Biochemist: Which surface does this antibody Fv cover on the DUF2249 domain-containing protein from Aquabacterium sp.?

The target is: MSELSTGGLLDVRHLRPHERHAVILASFDALAEGQAIEVVSDHQPVALYHQFASIRRDQFRWESVECGPQVWRVRIQRQDGSFA

The starting design is: VH: QVQLQQSDAELVKPGASVKISCKASGYTFKGKVVHWAKQKPEQGLEWIGYINTKSGNTKYNEKFKGKATLTADKSSSTAYMQLNSLTSEDSAVYFCKRGGAPHWGQGTTLTVSS VL: DIQMTQSPASLSVSVGETVTITCRASENIDFYLAWYQQKQGKSPQLLVYAALSLEDGVPSRFSGSGSGTQYSLKINSLQSEDFGSYYCQHDYNYPLTFGGGTRLEIK

Structural biologist: It spans a helix around Y49, a strand around W62, the R57 loop and the tail, where F83 sits between the variable domains. Binder residues carry H: or L: and are numbered sequentially along each chain; target residues have no prefix. All structures and effects here come from comparing computer predictions, with nothing measured.

Biochemist: What about G to N at position H:100 with F to Y at position L:31?

Structural biologist: The calculation disfavors the pair. In CDR-H3, the H:G100 backbone hydrogen-bonds to R57 and S82; in CDR-L1, L:F31 rests against V46 and H50. The new design cannot be placed reliably, so the cause is unclear.

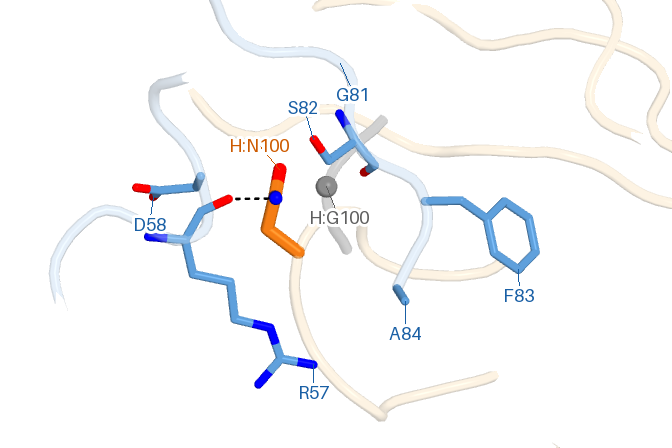
G to N at position H:100 near R57 and S82, with the old side chain gray, the new orange and the target blue. Here and below, any dashes link polar atoms that lie close in one sampled model; the text goes by what most predictions agree on, which may be fewer bonds.

Biochemist: And A to G at position H:101 with F to W at position L:31?

Structural biologist: This outperforms the start in silico and becomes the baseline. H:101, in CDR-H3, only grazes the target either way. L:W31 keeps V46, trades H50 for Y49 and W62, and hydrogen-bonds to Y49 through its backbone. The larger ring plausibly suits this aromatic patch, though neither change is isolated.

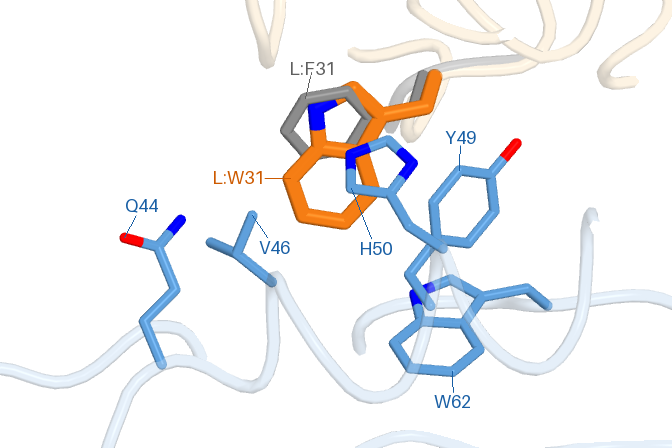
F to W at position L:31 near Y49 and W62, with the old binder overlaid on the new pose.

Biochemist: Suppose we take W to F at position L:31 and Y to G at position L:92?

Structural biologist: That is predicted to be damaging. Phenylalanine no longer reaches W62, while L:92 in CDR-L3 keeps its backbone bond to R61. Less aromatic surface or a floppier loop could be responsible.

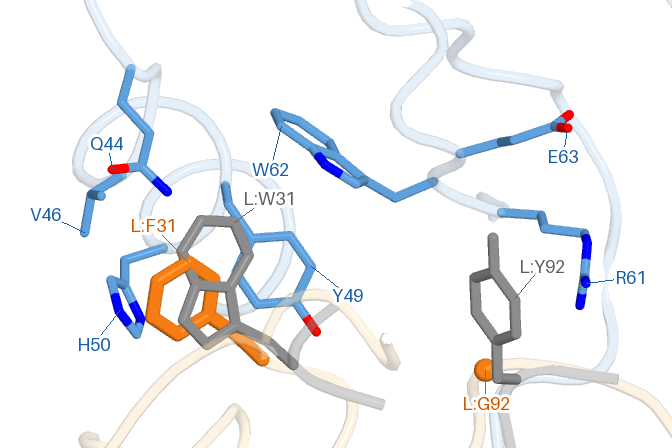
W to F at position L:31 and Y to G at position L:92, near Y49, R61 and W62.

Biochemist: How about W to Y at position L:31 with Y to F at position L:32?

Structural biologist: It underperforms in silico. L:Y31 hydrogen-bonds to Q44 but leaves Y49 and W62. Its neighbor L:F32 touches both, yet lacks the hydroxyl that bonded to the F60 and W62 backbone.

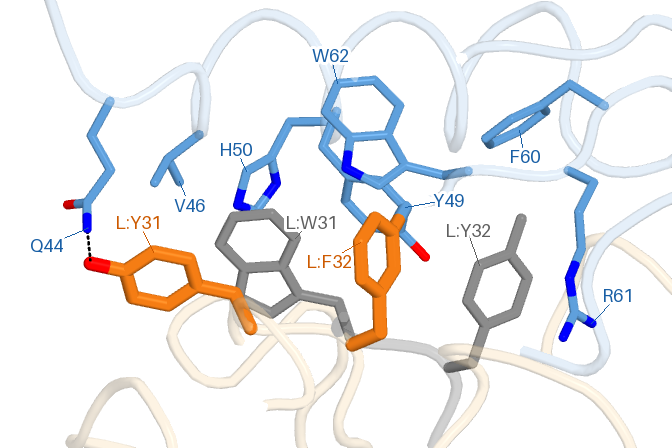
W to Y at position L:31 and Y to F at position L:32, near Q44, Y49 and W62.

Biochemist: What does A to G at position L:50 do?

Structural biologist: It is predicted to be tolerated, without gain, so alanine stays. This CDR-L2 residue exchanges packing against Y49 for a backbone hydrogen bond to it, apparently an even trade.

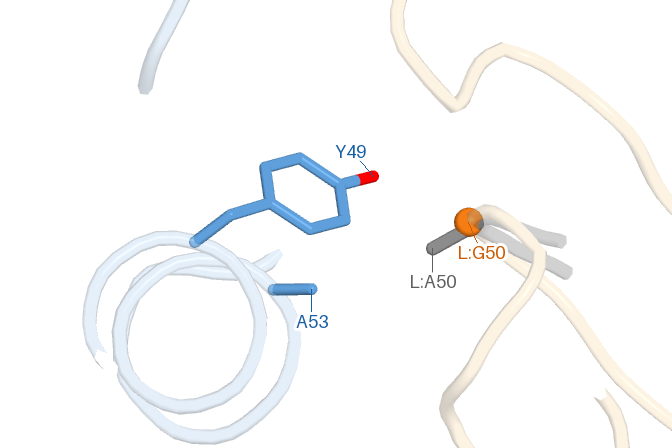
A to G at position L:50, near Y49 and A53.

Biochemist: And Y to N at position L:32?

Structural biologist: The calculation strongly favors it, making it the baseline. Tyrosine reached across to F60, R61 and W62; asparagine instead nestles against Y49 and hydrogen-bonds to it. Meanwhile L:Y92 gains a bond to the S64 backbone and L:Y94 one to R61, although L:W31 leaves W62. The compact amide may let CDR-L3 settle along the strand.

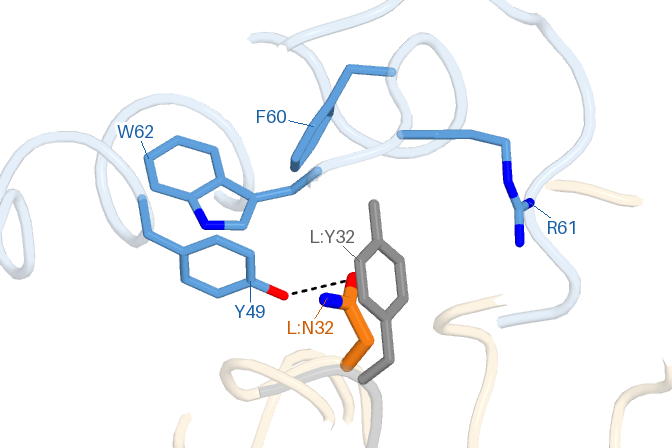
Y to N at position L:32, near Y49, R61 and W62.

Biochemist: What happens with L to N at position L:96?

Structural biologist: The design underperforms in silico. This CDR-L3 leucine lines the pocket around F83, whereas asparagine hardly reaches the ring, and the L:D91 salt bridge to R61 disappears. A polar amide seems a poor wall for a hydrophobic pocket.

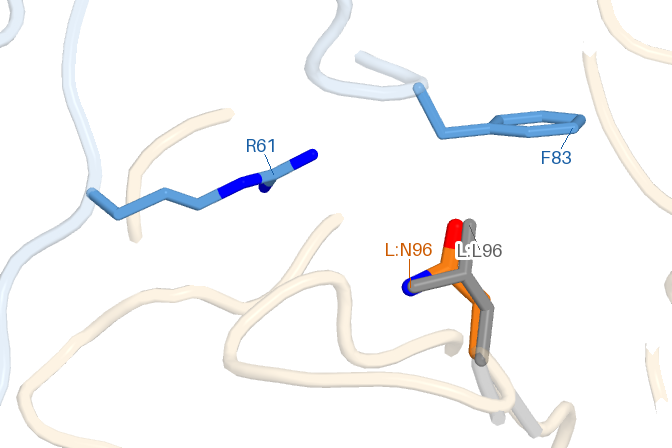
L to N at position L:96, near R61 and F83.

Biochemist: Take H to V at position H:35 with W to M at position L:31.

Structural biologist: Together they are predicted to be severely damaging. H:H35, in CDR-H1, touches F83 and hydrogen-bonds to the G81 backbone, while L:W31 covers the helix. No dependable pose emerges to show which replacement matters.

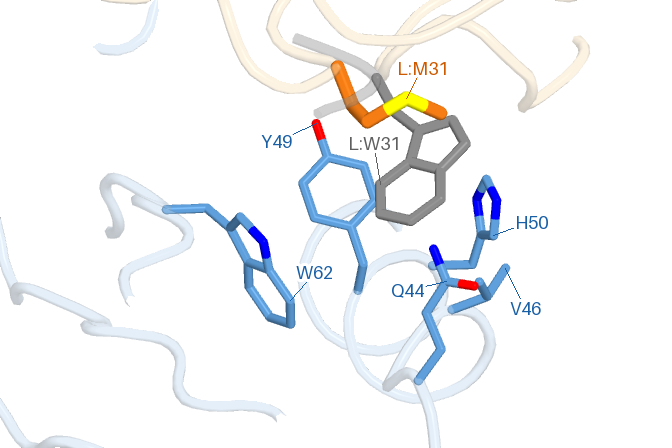
W to M at position L:31, near V46, Y49 and H50.

Biochemist: And H to I at position H:35 with Y to E at position L:49?

Structural biologist: This is heavily disfavored by the calculation, again without a trustworthy pose. Isoleucine cannot make histidine's bond to G81, and glutamate removes the framework ring that lies against R57 and bonds to it. Either could matter.

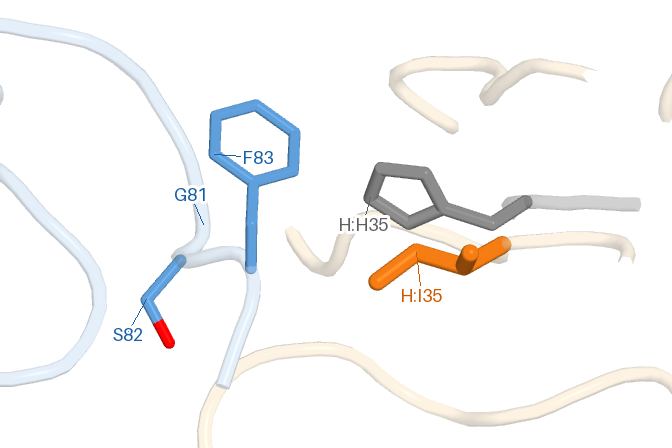
H to I at position H:35, near G81 and F83.

Biochemist: What of H to F at position H:35 with E to W at position L:55?

Structural biologist: It underperforms badly in silico. H:F35 still touches F83 but loses the G81 bond. In CDR-L2, L:W55 lies against R57 where glutamate formed a salt bridge. Packing alone seems unable to replace these polar interactions.

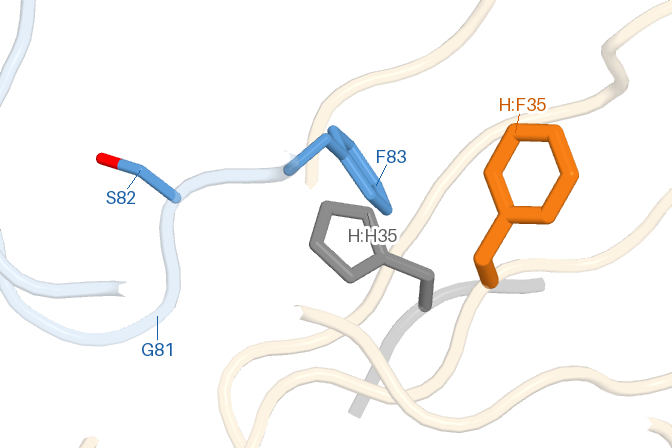
H to F at position H:35, near G81 and F83.

Biochemist: How does G to Y at position H:100 fare?

Structural biologist: The calculation disfavors it. The backbone bond to S82 survives and the ring meets D58, but H:K32 loses its salt bridge to that aspartate. Bulk here may displace a more useful partner.

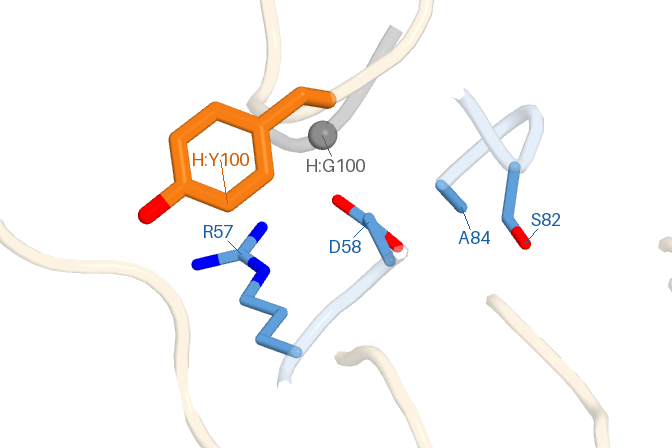
G to Y at position H:100, near D58 and S82.

Biochemist: And G to S at position H:99 with L to R at position L:52?

Structural biologist: The pair is predicted to be advantageous and becomes the baseline. In CDR-H3, where glycine made little contact, serine hydrogen-bonds to D58 and touches G81; a small hydroxyl is a natural carboxylate partner. In CDR-L2, arginine keeps leucine's contact with H50 and adds a hydrogen bond. Either may contribute.

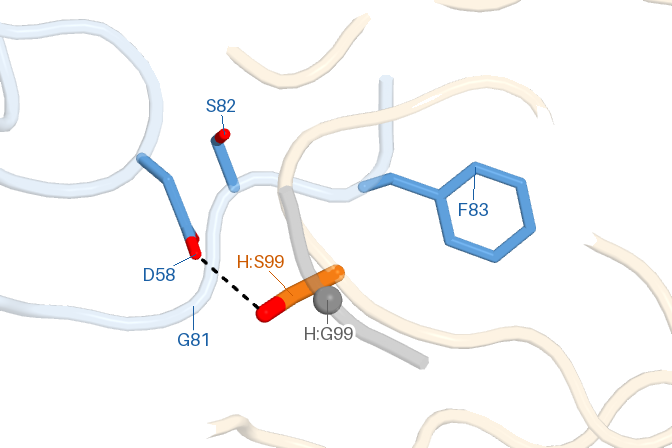
G to S at position H:99, near D58 and G81.

Biochemist: What about V to Y at position H:33 with G to Y at position H:101?

Structural biologist: This underperforms in silico. In CDR-H1, H:Y33 keeps valine's contacts with D80 and G81 and adds hydrogen bonds to the target's E33 and D80 backbone. H:Y101 remains peripheral. The contacts do not explain the decline.

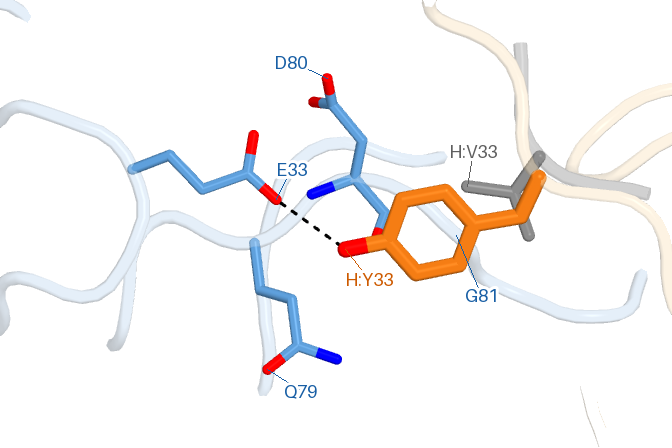
V to Y at position H:33, near the target's E33, D80 and G81.

Biochemist: And G to A at position H:31?

Structural biologist: The calculation is indifferent, so glycine stays. This CDR-H1 residue only brushes D80, and alanine makes no lasting contact.

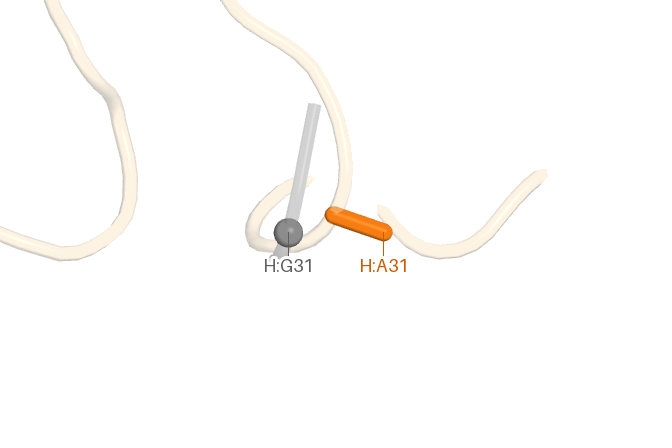
G to A at position H:31, with no target residue close enough to draw.

Biochemist: Consider K to T at position H:97 with R to K at position L:52.

Structural biologist: The predicted damage is large. At the base of CDR-H3, threonine still touches F83 but loses lysine's bond to its backbone, presumably being too short. L:K52 touches H50 without bonding, and the bond from H:S99 to D58 also goes.

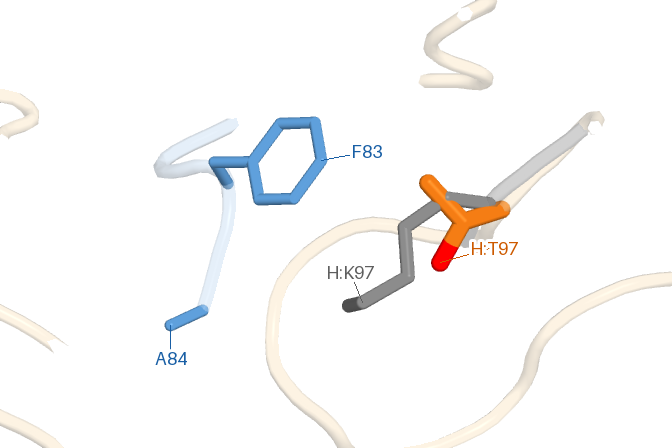
K to T at position H:97, near F83 and A84.

Biochemist: How about G to H at position H:31 with R to T at position L:52?

Structural biologist: Both together are predicted to be tolerated, leaving the baseline unchanged. H:H31 finds no steady partner, and L:T52 scarcely reaches H50. Arginine's bond therefore looks dispensable, which indirectly points to H:S99 for the earlier gain and H:T97 for the large loss.

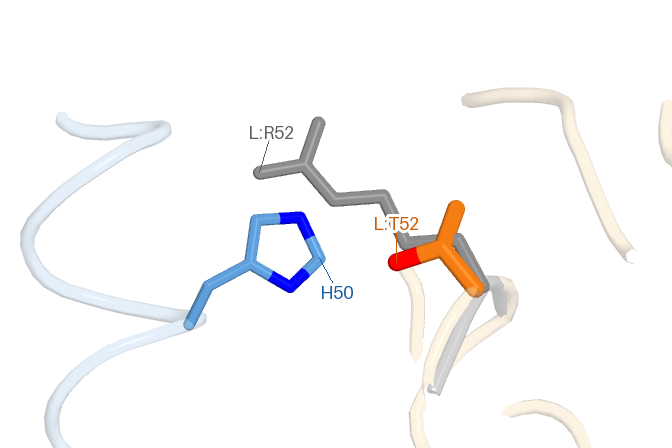
R to T at position L:52, near H50.

Biochemist: And W to L at position L:31?

Structural biologist: It is disfavored by the calculation. Leucine keeps V46 and Y49, including the backbone bond, but gives up Q44 and H50. With this change isolated, tryptophan's breadth appears useful.

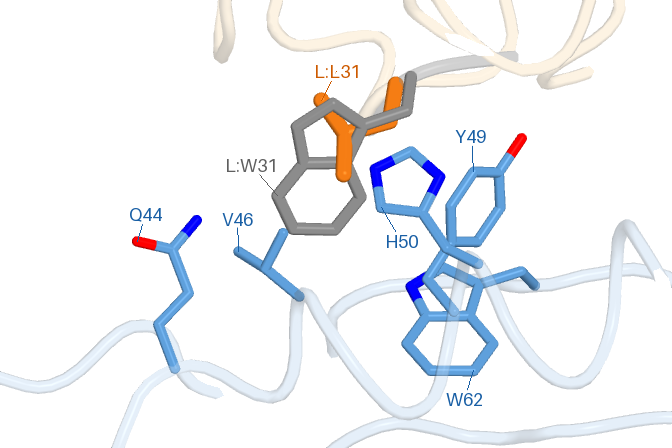
W to L at position L:31, near Q44, V46, Y49 and H50.

Biochemist: Which design comes out best overall?

Structural biologist: The one carrying H:S99, H:G101, L:W31, L:N32 and L:R52. It far outperforms the start in silico, with a confidently predicted interface.

Its sequence is: VH: QVQLQQSDAELVKPGASVKISCKASGYTFKGKVVHWAKQKPEQGLEWIGYINTKSGNTKYNEKFKGKATLTADKSSSTAYMQLNSLTSEDSAVYFCKRSGGPHWGQGTTLTVSS VL: DIQMTQSPASLSVSVGETVTITCRASENIDWNLAWYQQKQGKSPQLLVYAARSLEDGVPSRFSGSGSGTQYSLKINSLQSEDFGSYYCQHDYNYPLTFGGGTRLEIK

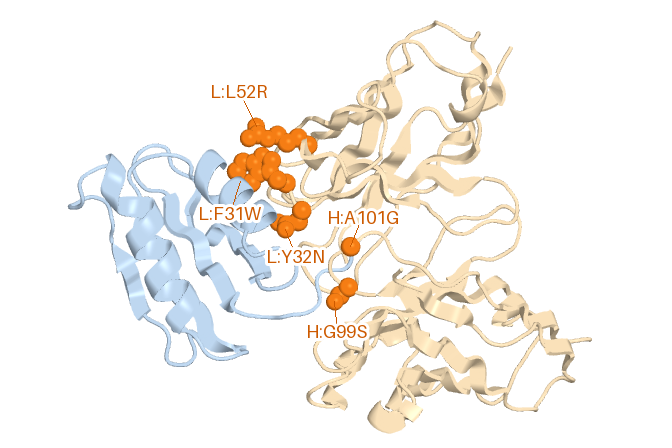
The final complex, with the target pale blue, the binder pale orange and changed side chains as orange spheres.

Biochemist: So what does this target want from a binder?

Structural biologist: The predictions favor enclosing F83 with hydrophobic L:L96 and the framework aromatics H:W47, H:W104, L:Y36 and L:F98, while H:H35 and H:K97 hydrogen-bond to the tail's backbone. At the helix, they favor a broad ring at L:31 beside a compact amide at L:32. The charged residues take complementary partners: H:K32 and H:S99 for D58, L:E55 for R57, and L:D91 for R61. H:31, L:50 and L:52 look more forgiving.

They argue against bulk at H:100, a polar side chain at L:96 and shrinking L:31. Replacing H:H35 or H:K97 also looks risky, though that evidence comes only from paired changes.